Designing an antibody against a DUF4180 protein from Intestinibacter

Our target is a DUF4180 domain-containing protein from Intestinibacter, possibly just one domain of it. Our binder is an antibody Fv, with each chain numbered sequentially.

The target sequence: MNYCNLTISIEDETGVMDAICQCFEHKTKNLMIDDKYLSDEFFDLKTGLAGICMQKFISYGIKAAVVLNRYDRVNDRFYELILELNKRDDFKFFNTLVEAQNHFNLTH

The starting design: VH: QVQLQQPGAELVKPGASVKLSCKASGYTLNIFYINWVKQRPGQGLEWIGNIFEKDGKTNYNERFKSKATLTVDTSSSTAYMQLSSLTSDDSAVYYCARQLNNGGGRFYWGQGTLVTVSA VL: EIVMTQAAPSVPVTPGESVSISCRSSKSLLDSKGNTLLYWFLQRPGQSPQLLIYRASDRASGVPDRFSGSGSGTAFTLRISRVEAEDVGVYYCLQGVSTPFTFGAGTKLELK

This is the structural model for those sequences.
């Protein structure tokens, strides 16, 4: 399975574009995200950063898998978003790295 | 809309133990507290304790600490409560309810398991 | 341990009327983040409890807007406008600020 591990923090729209560029440099559109690279702003829906991130990833064909370790940032509103996203294949949240890796192997 | 699955009923003898299950349907994130609640026939609700799915850390109501043992199996998204040294006072419906580990999260209830302790 | 008191064990009501159910706590239910961790549940006959209100005043998904919660600190009220037959059951308050979490004794809503 070919995927890129994110090494750039997503703190704003510039960080979103840098993440996309990192994928292209590694010649893959599959992005593995340890949630330590997602800012607190990403998990605060009032900032709009999660929406911007998803919109840009969809536009550039990026498929993201997030391994969720810092679950204290997930409130009920964000969890409702996770439920909707996990119905699709393009931006999903997982409990473990192995589950995220399996997702990339099964969808292509 | 994740559903919590509990067995409908358990019939047990005094002095025995029973292990009740609470399973989330489908794939879910394991970032919830699972709360356990007792309700005797015709009575109110009593909070027994909770357990965090990800790390198994527990909080117990002192009144139940020698009666109930809470565990989780993170691979199967199933929480368990073992009730020991059963007596007729333990005959009740036992609910699980999950709640996000982030202050003031909503509660999502299972259907409950009726435990009947019969001599 | 925080004691939750629902002074009225039952409240009779005529369909279409409004009713208020009270709950008091022995301590403030305000957490360090400014949330008031008071819940209201309805248990209909033969059913599991259903969440109505969380954080004292926030309605759970799918709960009709005739249900509203109010109060702060140690005194809380659930208001039900235009009561319907499906509202029959026992209403419990719960504090979720400090373990052990504790329920009120319940208030049974009965139609005349």
């Amino acid at each position: 399975m070919n995927y890129c591990n994110l090494t750039i923090s997503i703190e704003d729209e510039t960080g979103v574009m840098d993440a996309i560029c990192q994928c292209f440099e590694h010649k893959t559109k599959n992005l593995m995200i340890d949630d330590k690279y997602l800012s607190d702003e990403f998990f605060d829906l009032k900032t709009g950063l999660a929406g911007i991130c998803m919109q840009k990833f969809i536009s550039y064909g990026i498929k993201a898998a997030v391994v969720l370790n810092r679950y204290d940032r997930v409130n009920d509103r964000f969890y409702e978003l996770i439920l909707e996203l996990n119905k699709r294949d393009d931006f999903k949240f997982f409990n473990t790295l192995v589950e995220a890796q399996n997702h990339f192997n099964l969808t292509h | 809309q994740v559903q919590l699955q509990q067995p409908g009923a358990e019939l047990v003898k005094p002095g025995a133990s029973v292990k009740l299950s609470c399973k989330a349907s489908g794939y879910t994130l394991n970032i919830f507290y699972i709360n356990w609640v007792k309700q005797r026939p015709g009575q109110g609700l009593e909070w027994i304790g909770n357990i965090f799915e990800k790390d198994g850390k527990t909080n117990y109501n002192e009144r139940f600490k020698s009666k109930a043992t809470l565990t989780v199996d993170t691979s199967s998204s199933t929480a368990y409560m073992q009730l020991s040294s059963l007596t007729s006072d333990d005959s009740a419906v036992y609910y699980c309810a999950r709640q996000l580990n982030n202050g003031g999260g909503r509660f999502y209830w299972g259907q409950g398991t009726l435990v009947t302790v019969s001599a | 341990e925080i004691v939750m008191t629902q002074a009225a064990p039952s409240v009779p009501v005529t369909p279409g009327e409004s009713v208020s159910i009270s709950c008091r706590s022995s301590k403030s239910l305000l957490d360090s983040k400014g949330n008031t961790l008071l819940y209201w549940f309805l248990q209909r006959p033969g059913q599991s409890p259903q969440l109505l209100i969380y954080r004292a005043s926030d309605r759970a998904s799918g709960v009709p807007d005739r249900f509203s919660g109010s109060g702060s600190g140690t005194a809380f009220t659930l208001r039900i406008s235009r009561v319907e037959a499906e509202d029959v059951g026992v209403y419990y308050c719960l504090q979720g600020v400090s373990t052990p979490f504790t329920f009120g004794a319940g208030t049974k809503l009965e139609l005349k």

The site on the target brings together helix residues Y71, D76, Y79, I82, N86 and E99, strand residues L68, F93 and F94, and loop residues N69, V74, N75 and N95. It offers a hydrophobic patch alongside amides and acids. The starting design meets it with all three heavy-chain CDR loops: H1 covers the patch and N95, H2 lies against Y71, and H3 reaches D76. Nothing here is measured: every structure is a model, and every verdict on binding comes from a computed assessment of the interface. Each candidate is built from, and compared with, the best design so far.

1. Heavy-chain K54D/R106H is expected to be a weaker binder. In the starting design, heavy-chain K54 hydrogen-bonds to the backbone of target L68 and N95, while heavy-chain R106 forms a salt bridge with target E80. Removing both positive charges beside an acidic surface may be the problem, but the candidate cannot be placed reliably and the substitutions cannot be separated.

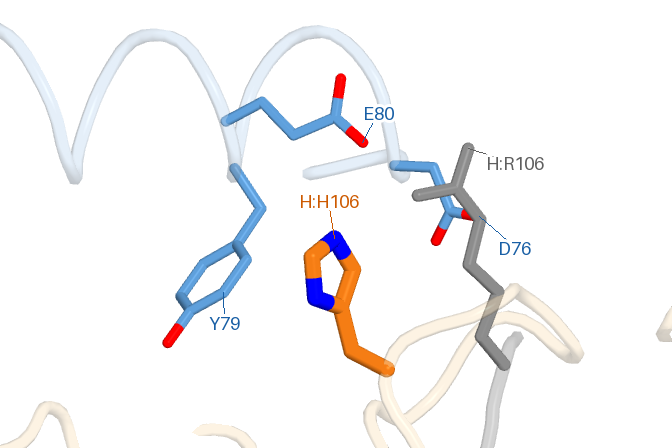
Heavy-chain R106H near target D76, Y79 and E80, with the old side chain gray, the new one orange and target residues blue. These views use one predicted model apiece and draw its polar contacts as dashes; the text follows the consensus of the predictions, so the two can differ.

2. With heavy-chain L29G/R98F, the modelled interface deteriorates sharply. Heavy-chain L29 sits against target Y79, I82, F93 and F94, whereas R98 only grazes target Y79. Glycine has no side chain to fill that hydrophobic space, a plausible cause, though we have no dependable model and the new phenylalanine may contribute.

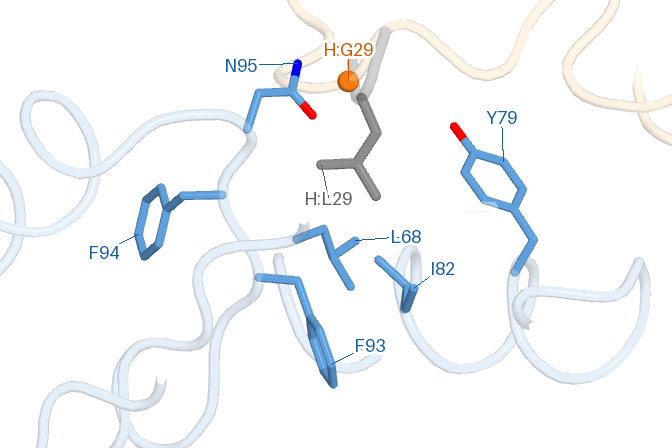
Heavy-chain L29G with target L68, Y79, I82, F93, F94 and N95.

3. Heavy-chain R106T ranks higher and becomes the best design so far. The salt bridge to target E80 goes, but threonine hydrogen-bonds to target D76 and rests against Y79. Heavy-chain N102 and the G105 backbone also gain hydrogen bonds to D76, while heavy-chain L29 and L100 give up some packing. The shorter side chain apparently lets H3 settle around the aspartate.

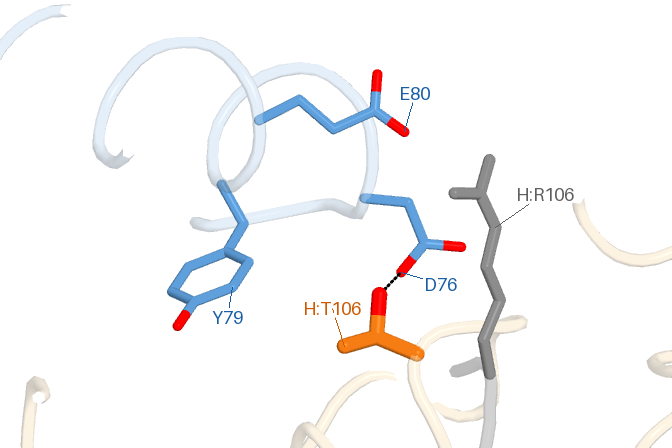
Heavy-chain R106T with target D76, Y79 and E80.

4. Heavy-chain K54R with light-chain S98E is expected to enhance affinity greatly, and we carry both forward alongside R106T. Like the lysine, arginine bonds to the target L68 backbone and lies against Y71, but its guanidinium group can donate in several directions, and it adds a hydrogen bond to target N95. Heavy-chain L29 also regains target Y79. Neither serine nor glutamate at light-chain 98 contacts the target consistently, so arginine is the likelier explanation, though it is not tested alone.

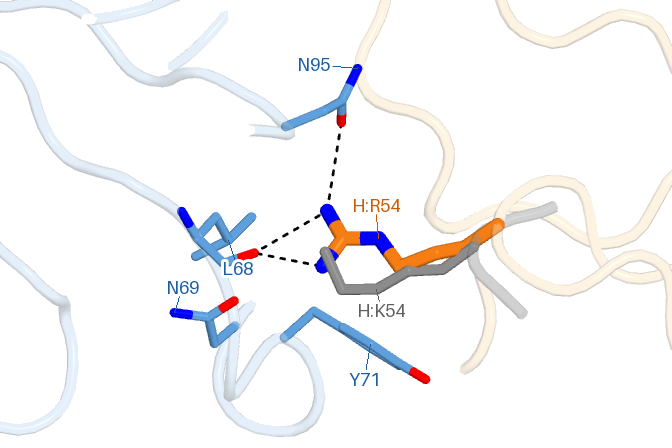
Heavy-chain K54R with target L68, N69, Y71 and N95.

5. Heavy-chain Y27W/F52Y ranks far lower. Heavy-chain Y27 hydrogen-bonds to target N95 and E99; tryptophan, lacking the hydroxyl, loses those bonds and leans on target N86 and F93 instead. Heavy-chain 52 still meets target Y71, but the neighbouring R54 shifts its N95 bond to that residue's backbone. Either substitution could be responsible.

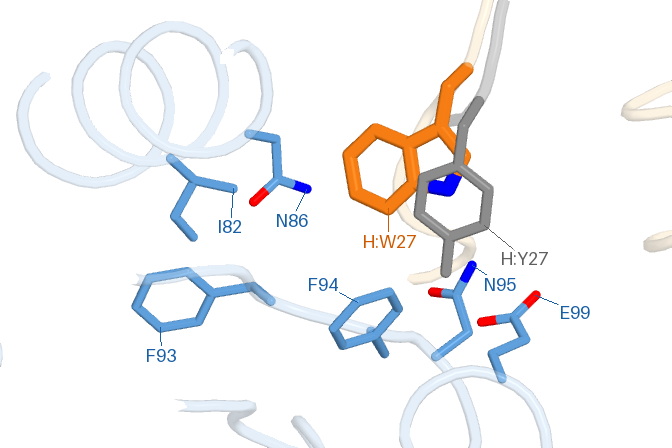
Heavy-chain Y27W with target N86, F93, N95, E99 and their neighbours.

6. Heavy-chain I31S is expected to be a much weaker binder. The isoleucine nestles among target L68, Y71 and V74, and with serine no trustworthy complex emerges. A small polar side chain probably cannot replace the hydrophobic surface buried there.

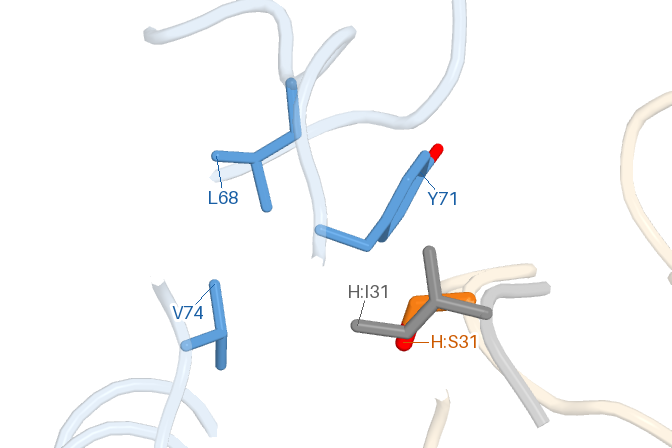
Heavy-chain I31S with target L68, Y71 and V74.

7. For heavy-chain R54T/G105Y, the modelled interface deteriorates badly. Threonine still touches target Y71 but seems too short to bond with L68 and N95. The new tyrosine keeps the backbone bond to target D76 and adds one to E80, yet heavy-chain Y27 abandons target N95 and E99 for N86. The new contacts evidently do not make up for those lost.

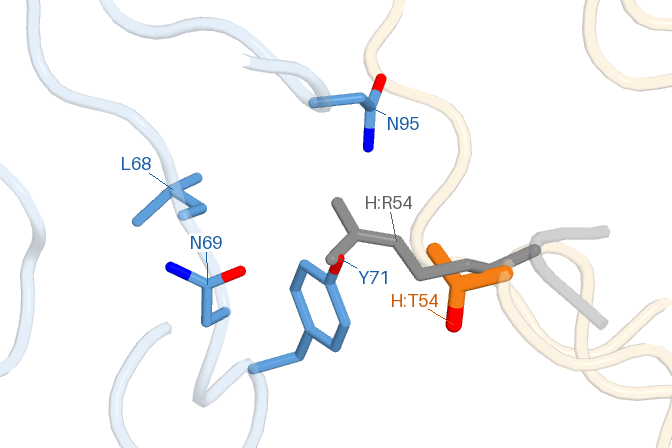
Heavy-chain R54T with target L68, N69, Y71 and N95.

8. Heavy-chain L29I/G105S ranks about level, so we keep the best design so far. Isoleucine holds on to target L68 and F94, trading Y79 and I82 for F93. Serine preserves the backbone bond to target D76 and adds another through its hydroxyl. Both look tolerated, unless a gain and a loss are cancelling.

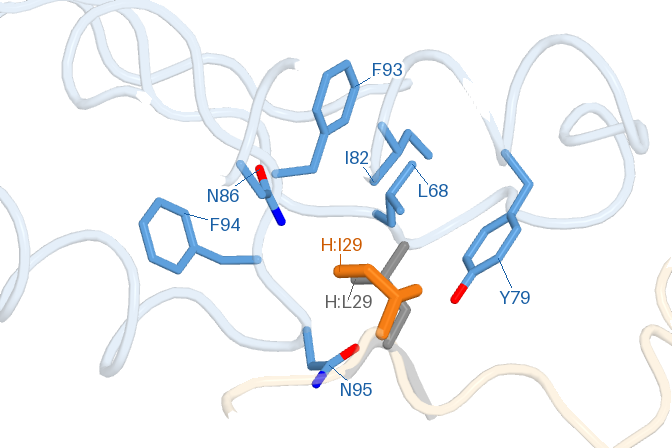
Heavy-chain L29I with target L68, Y79, I82, F93, F94 and their neighbours.

9. Heavy-chain G104S leaves expected affinity essentially unchanged and is not kept. Glycine only brushes target D76, whereas serine hydrogen-bonds to it, but heavy-chain N102 loses its own bond to the same aspartate. We seem merely to have exchanged one donor for another.

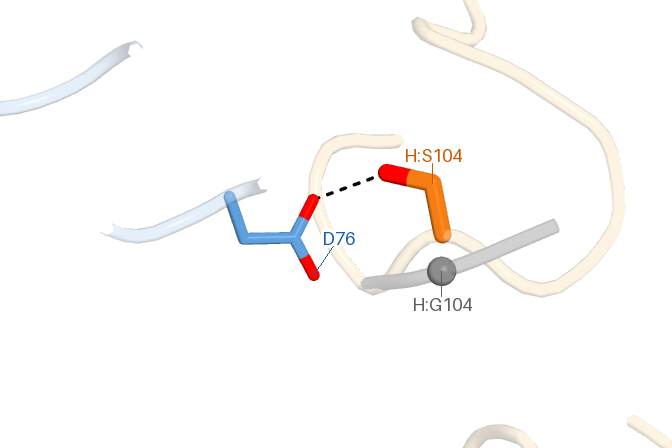
Heavy-chain G104S beside target D76.

10. Heavy-chain F32R/N101W is expected to reduce affinity. The phenylalanine lies against target Y79, which arginine scarcely reaches. Tryptophan turns a marginal contact with target Y71 into packing against Y71 and D72, while heavy-chain I31 slips off target L68. The weakened hydrophobic contacts of H1 may outweigh what the tryptophan adds.

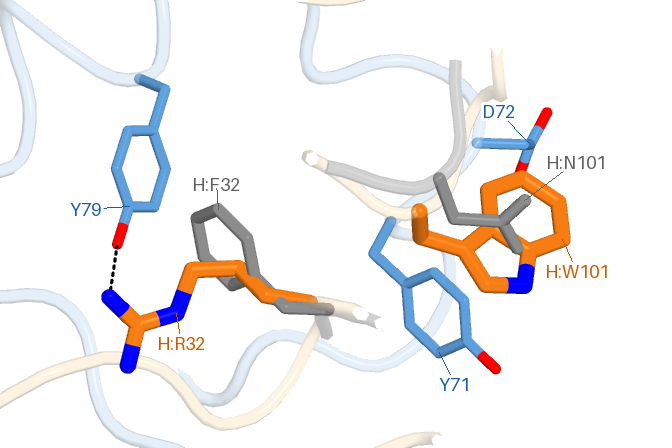
Heavy-chain N101W and F32R with target Y71, D72 and Y79.

11. Heavy-chain L29D/F32L ranks much lower. Both original residues contact target Y79, and the leucine also reaches target L68, I82 and F94. The model is too uncertain to show new contacts, but burying a carboxylate among those side chains should be costly, and losing the aromatic ring may add to it.

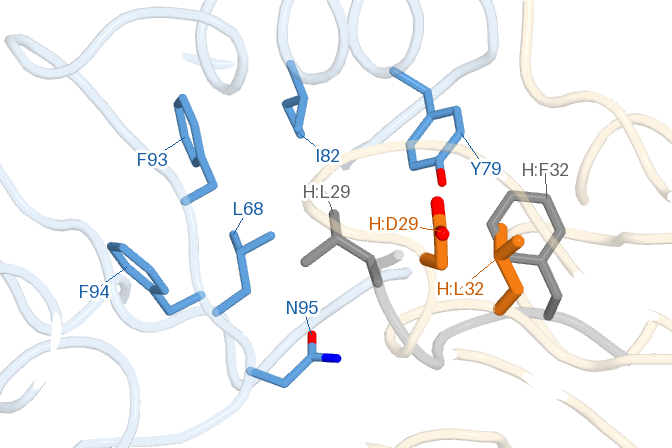
Heavy-chain L29D and F32L with target L68, Y79, I82, F94 and their neighbours.

12. Heavy-chain L29A, on its own, is expected to be a far weaker binder. Alanine makes only glancing contact with target L68, Y79 and N95, and heavy-chain Y27 loses its bonds to target N95 and E99. Taken with the glycine, aspartate and isoleucine variants, this suggests that position 29 needs hydrophobic bulk to anchor H1.

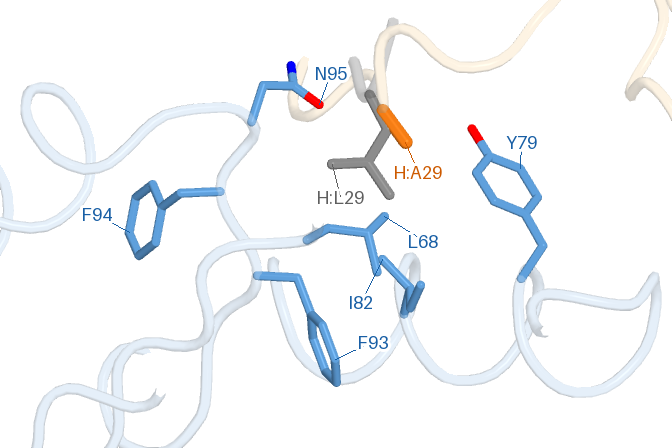
Heavy-chain L29A with target L68, Y79, I82, F94, N95 and nearby F93.

13. With heavy-chain F32R alone, the modelled interface deteriorates markedly. Arginine does lie against target Y79 this time, but heavy-chain T106 loses that tyrosine, and N102 and G105 lose their bonds to target D76. The phenylalanine may help hold H3 in place. The milder decline in candidate 10 hints that N101W partly compensates there.

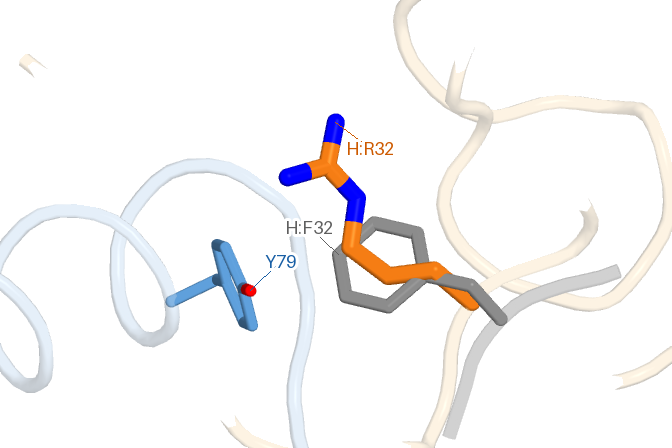
Heavy-chain F32R beside target Y79.

14. Heavy-chain T28G with light-chain Y54H ranks lower. The threonine's backbone bond to target N95 disappears, as do the bonds from heavy-chain Y27 to target N95 and E99. Light-chain 54, a framework position, only skims target D76 before and after. Glycine's flexibility may loosen H1, although we cannot rule out the histidine.

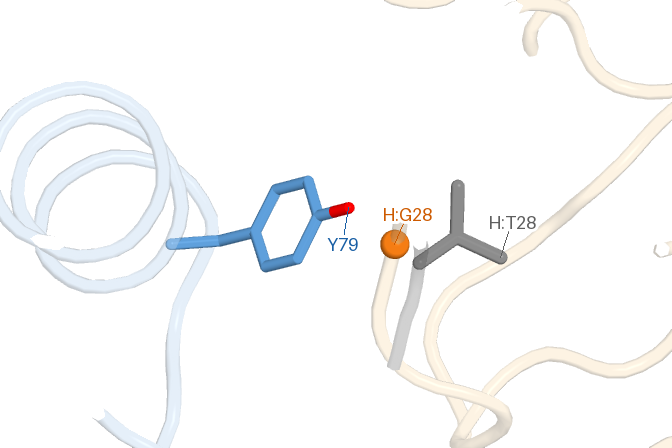
Heavy-chain T28G, shown with target Y79.

15. Heavy-chain F52Y by itself is expected to reduce affinity substantially. Either ring lies against target Y71, but with tyrosine, heavy-chain R54 loses its bond to target N95 and heavy-chain L29 loses target Y79. The contacts do not show how one hydroxyl causes this. It could be enough to explain candidate 5, leaving the effect of Y27W unresolved.

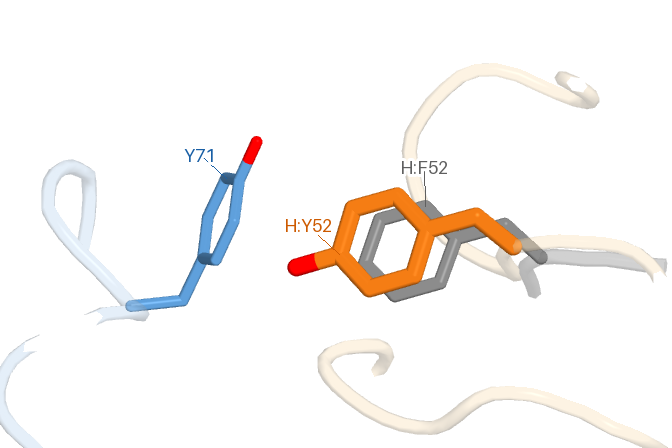
Heavy-chain F52Y beside target Y71.

16. Heavy-chain F32A with light-chain Y54E ranks far lower. Alanine gives up the contact with target Y79, and glutamate brings a negative charge close to target D76. Heavy-chain Y27 again loses its hydrogen bonds to target N95 and E99. Lost packing and charge repulsion are both plausible causes.

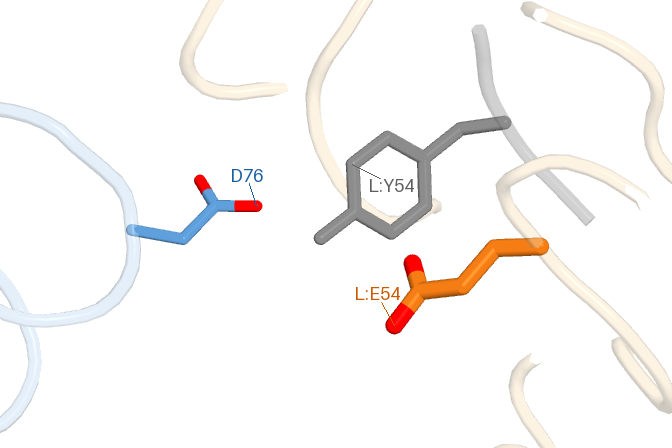
Light-chain Y54E beside target D76.

17. Heavy-chain F32V/G105P is expected to be a weaker binder. Valine hardly reaches target Y79. Proline touches target D76 but has no backbone NH to donate, so the glycine's hydrogen bond goes, along with that of heavy-chain N102. Each substitution removes an interaction, and we cannot apportion the cost.

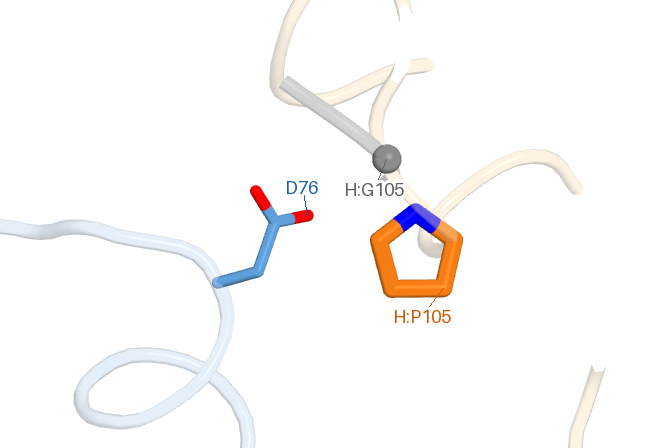
Heavy-chain G105P beside target D76.

18. Light-chain L37I ranks about the same and is not adopted. Neither side chain has a lasting contact with the target. Heavy-chain N102 loses its bond to target D76 with no evident penalty, suggesting that this particular bond is dispensable.

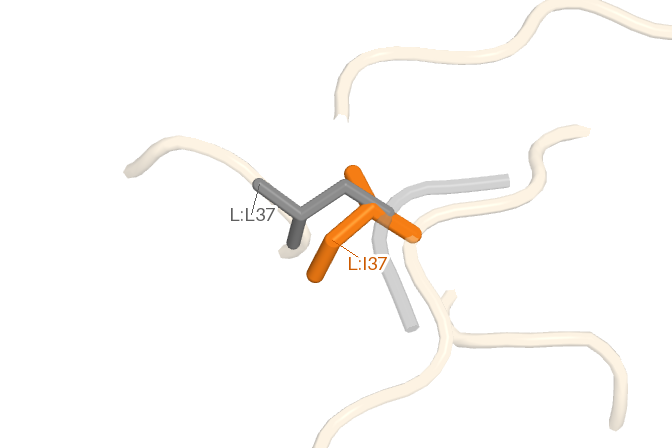
Light-chain L37I, with no target residue close enough to be drawn.

The best design overall is candidate 4, carrying heavy-chain K54R/R106T and light-chain S98E. It ranks far higher than the starting design, and its predicted interface is moderately confident.

The final sequence: VH: QVQLQQPGAELVKPGASVKLSCKASGYTLNIFYINWVKQRPGQGLEWIGNIFERDGKTNYNERFKSKATLTVDTSSSTAYMQLSSLTSDDSAVYYCARQLNNGGGTFYWGQGTLVTVSA VL: EIVMTQAAPSVPVTPGESVSISCRSSKSLLDSKGNTLLYWFLQRPGQSPQLLIYRASDRASGVPDRFSGSGSGTAFTLRISRVEAEDVGVYYCLQGVETPFTFGAGTKLELK

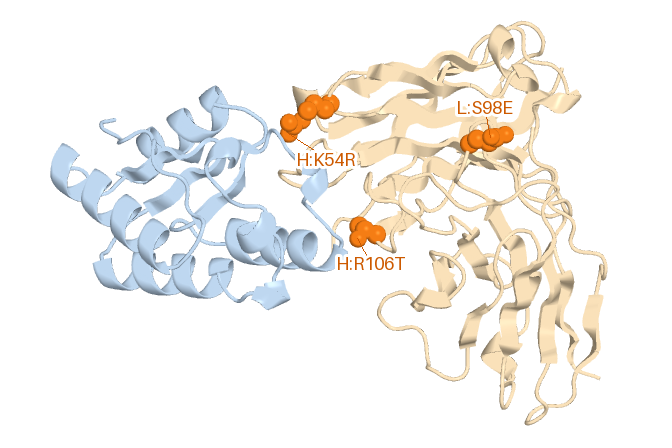
The final complex, with the target pale blue, the binder pale orange and side chains that differ from the start as orange spheres.

So what does this target want? The predictions favor a heavy-chain interface with a hydrophobic core: leucine, or perhaps isoleucine, at 29 against target L68, Y79, I82 and F94; isoleucine at 31 against target L68, Y71 and V74; and phenylalanines at 32 and 52, facing target Y79 and Y71 respectively.

Around that core, they favor well-placed hydrogen bonds. Heavy-chain Y27 engages target N95 and E99, supported at N95 by the backbones of heavy-chain T28 and N30. A long donor at heavy-chain 54, apparently best as arginine, spans target L68 and N95. At target D76, the preference is for threonine at heavy-chain 106 and a free backbone NH at 105, with no predicted gain from extra serines.

The models argue against small or charged residues in the core and against a hydroxyl on heavy-chain F52. Less certainly, because these come only in pairs, they disfavor a short side chain at heavy-chain 54, glycine at 28, proline at 105, and an acid facing target D76.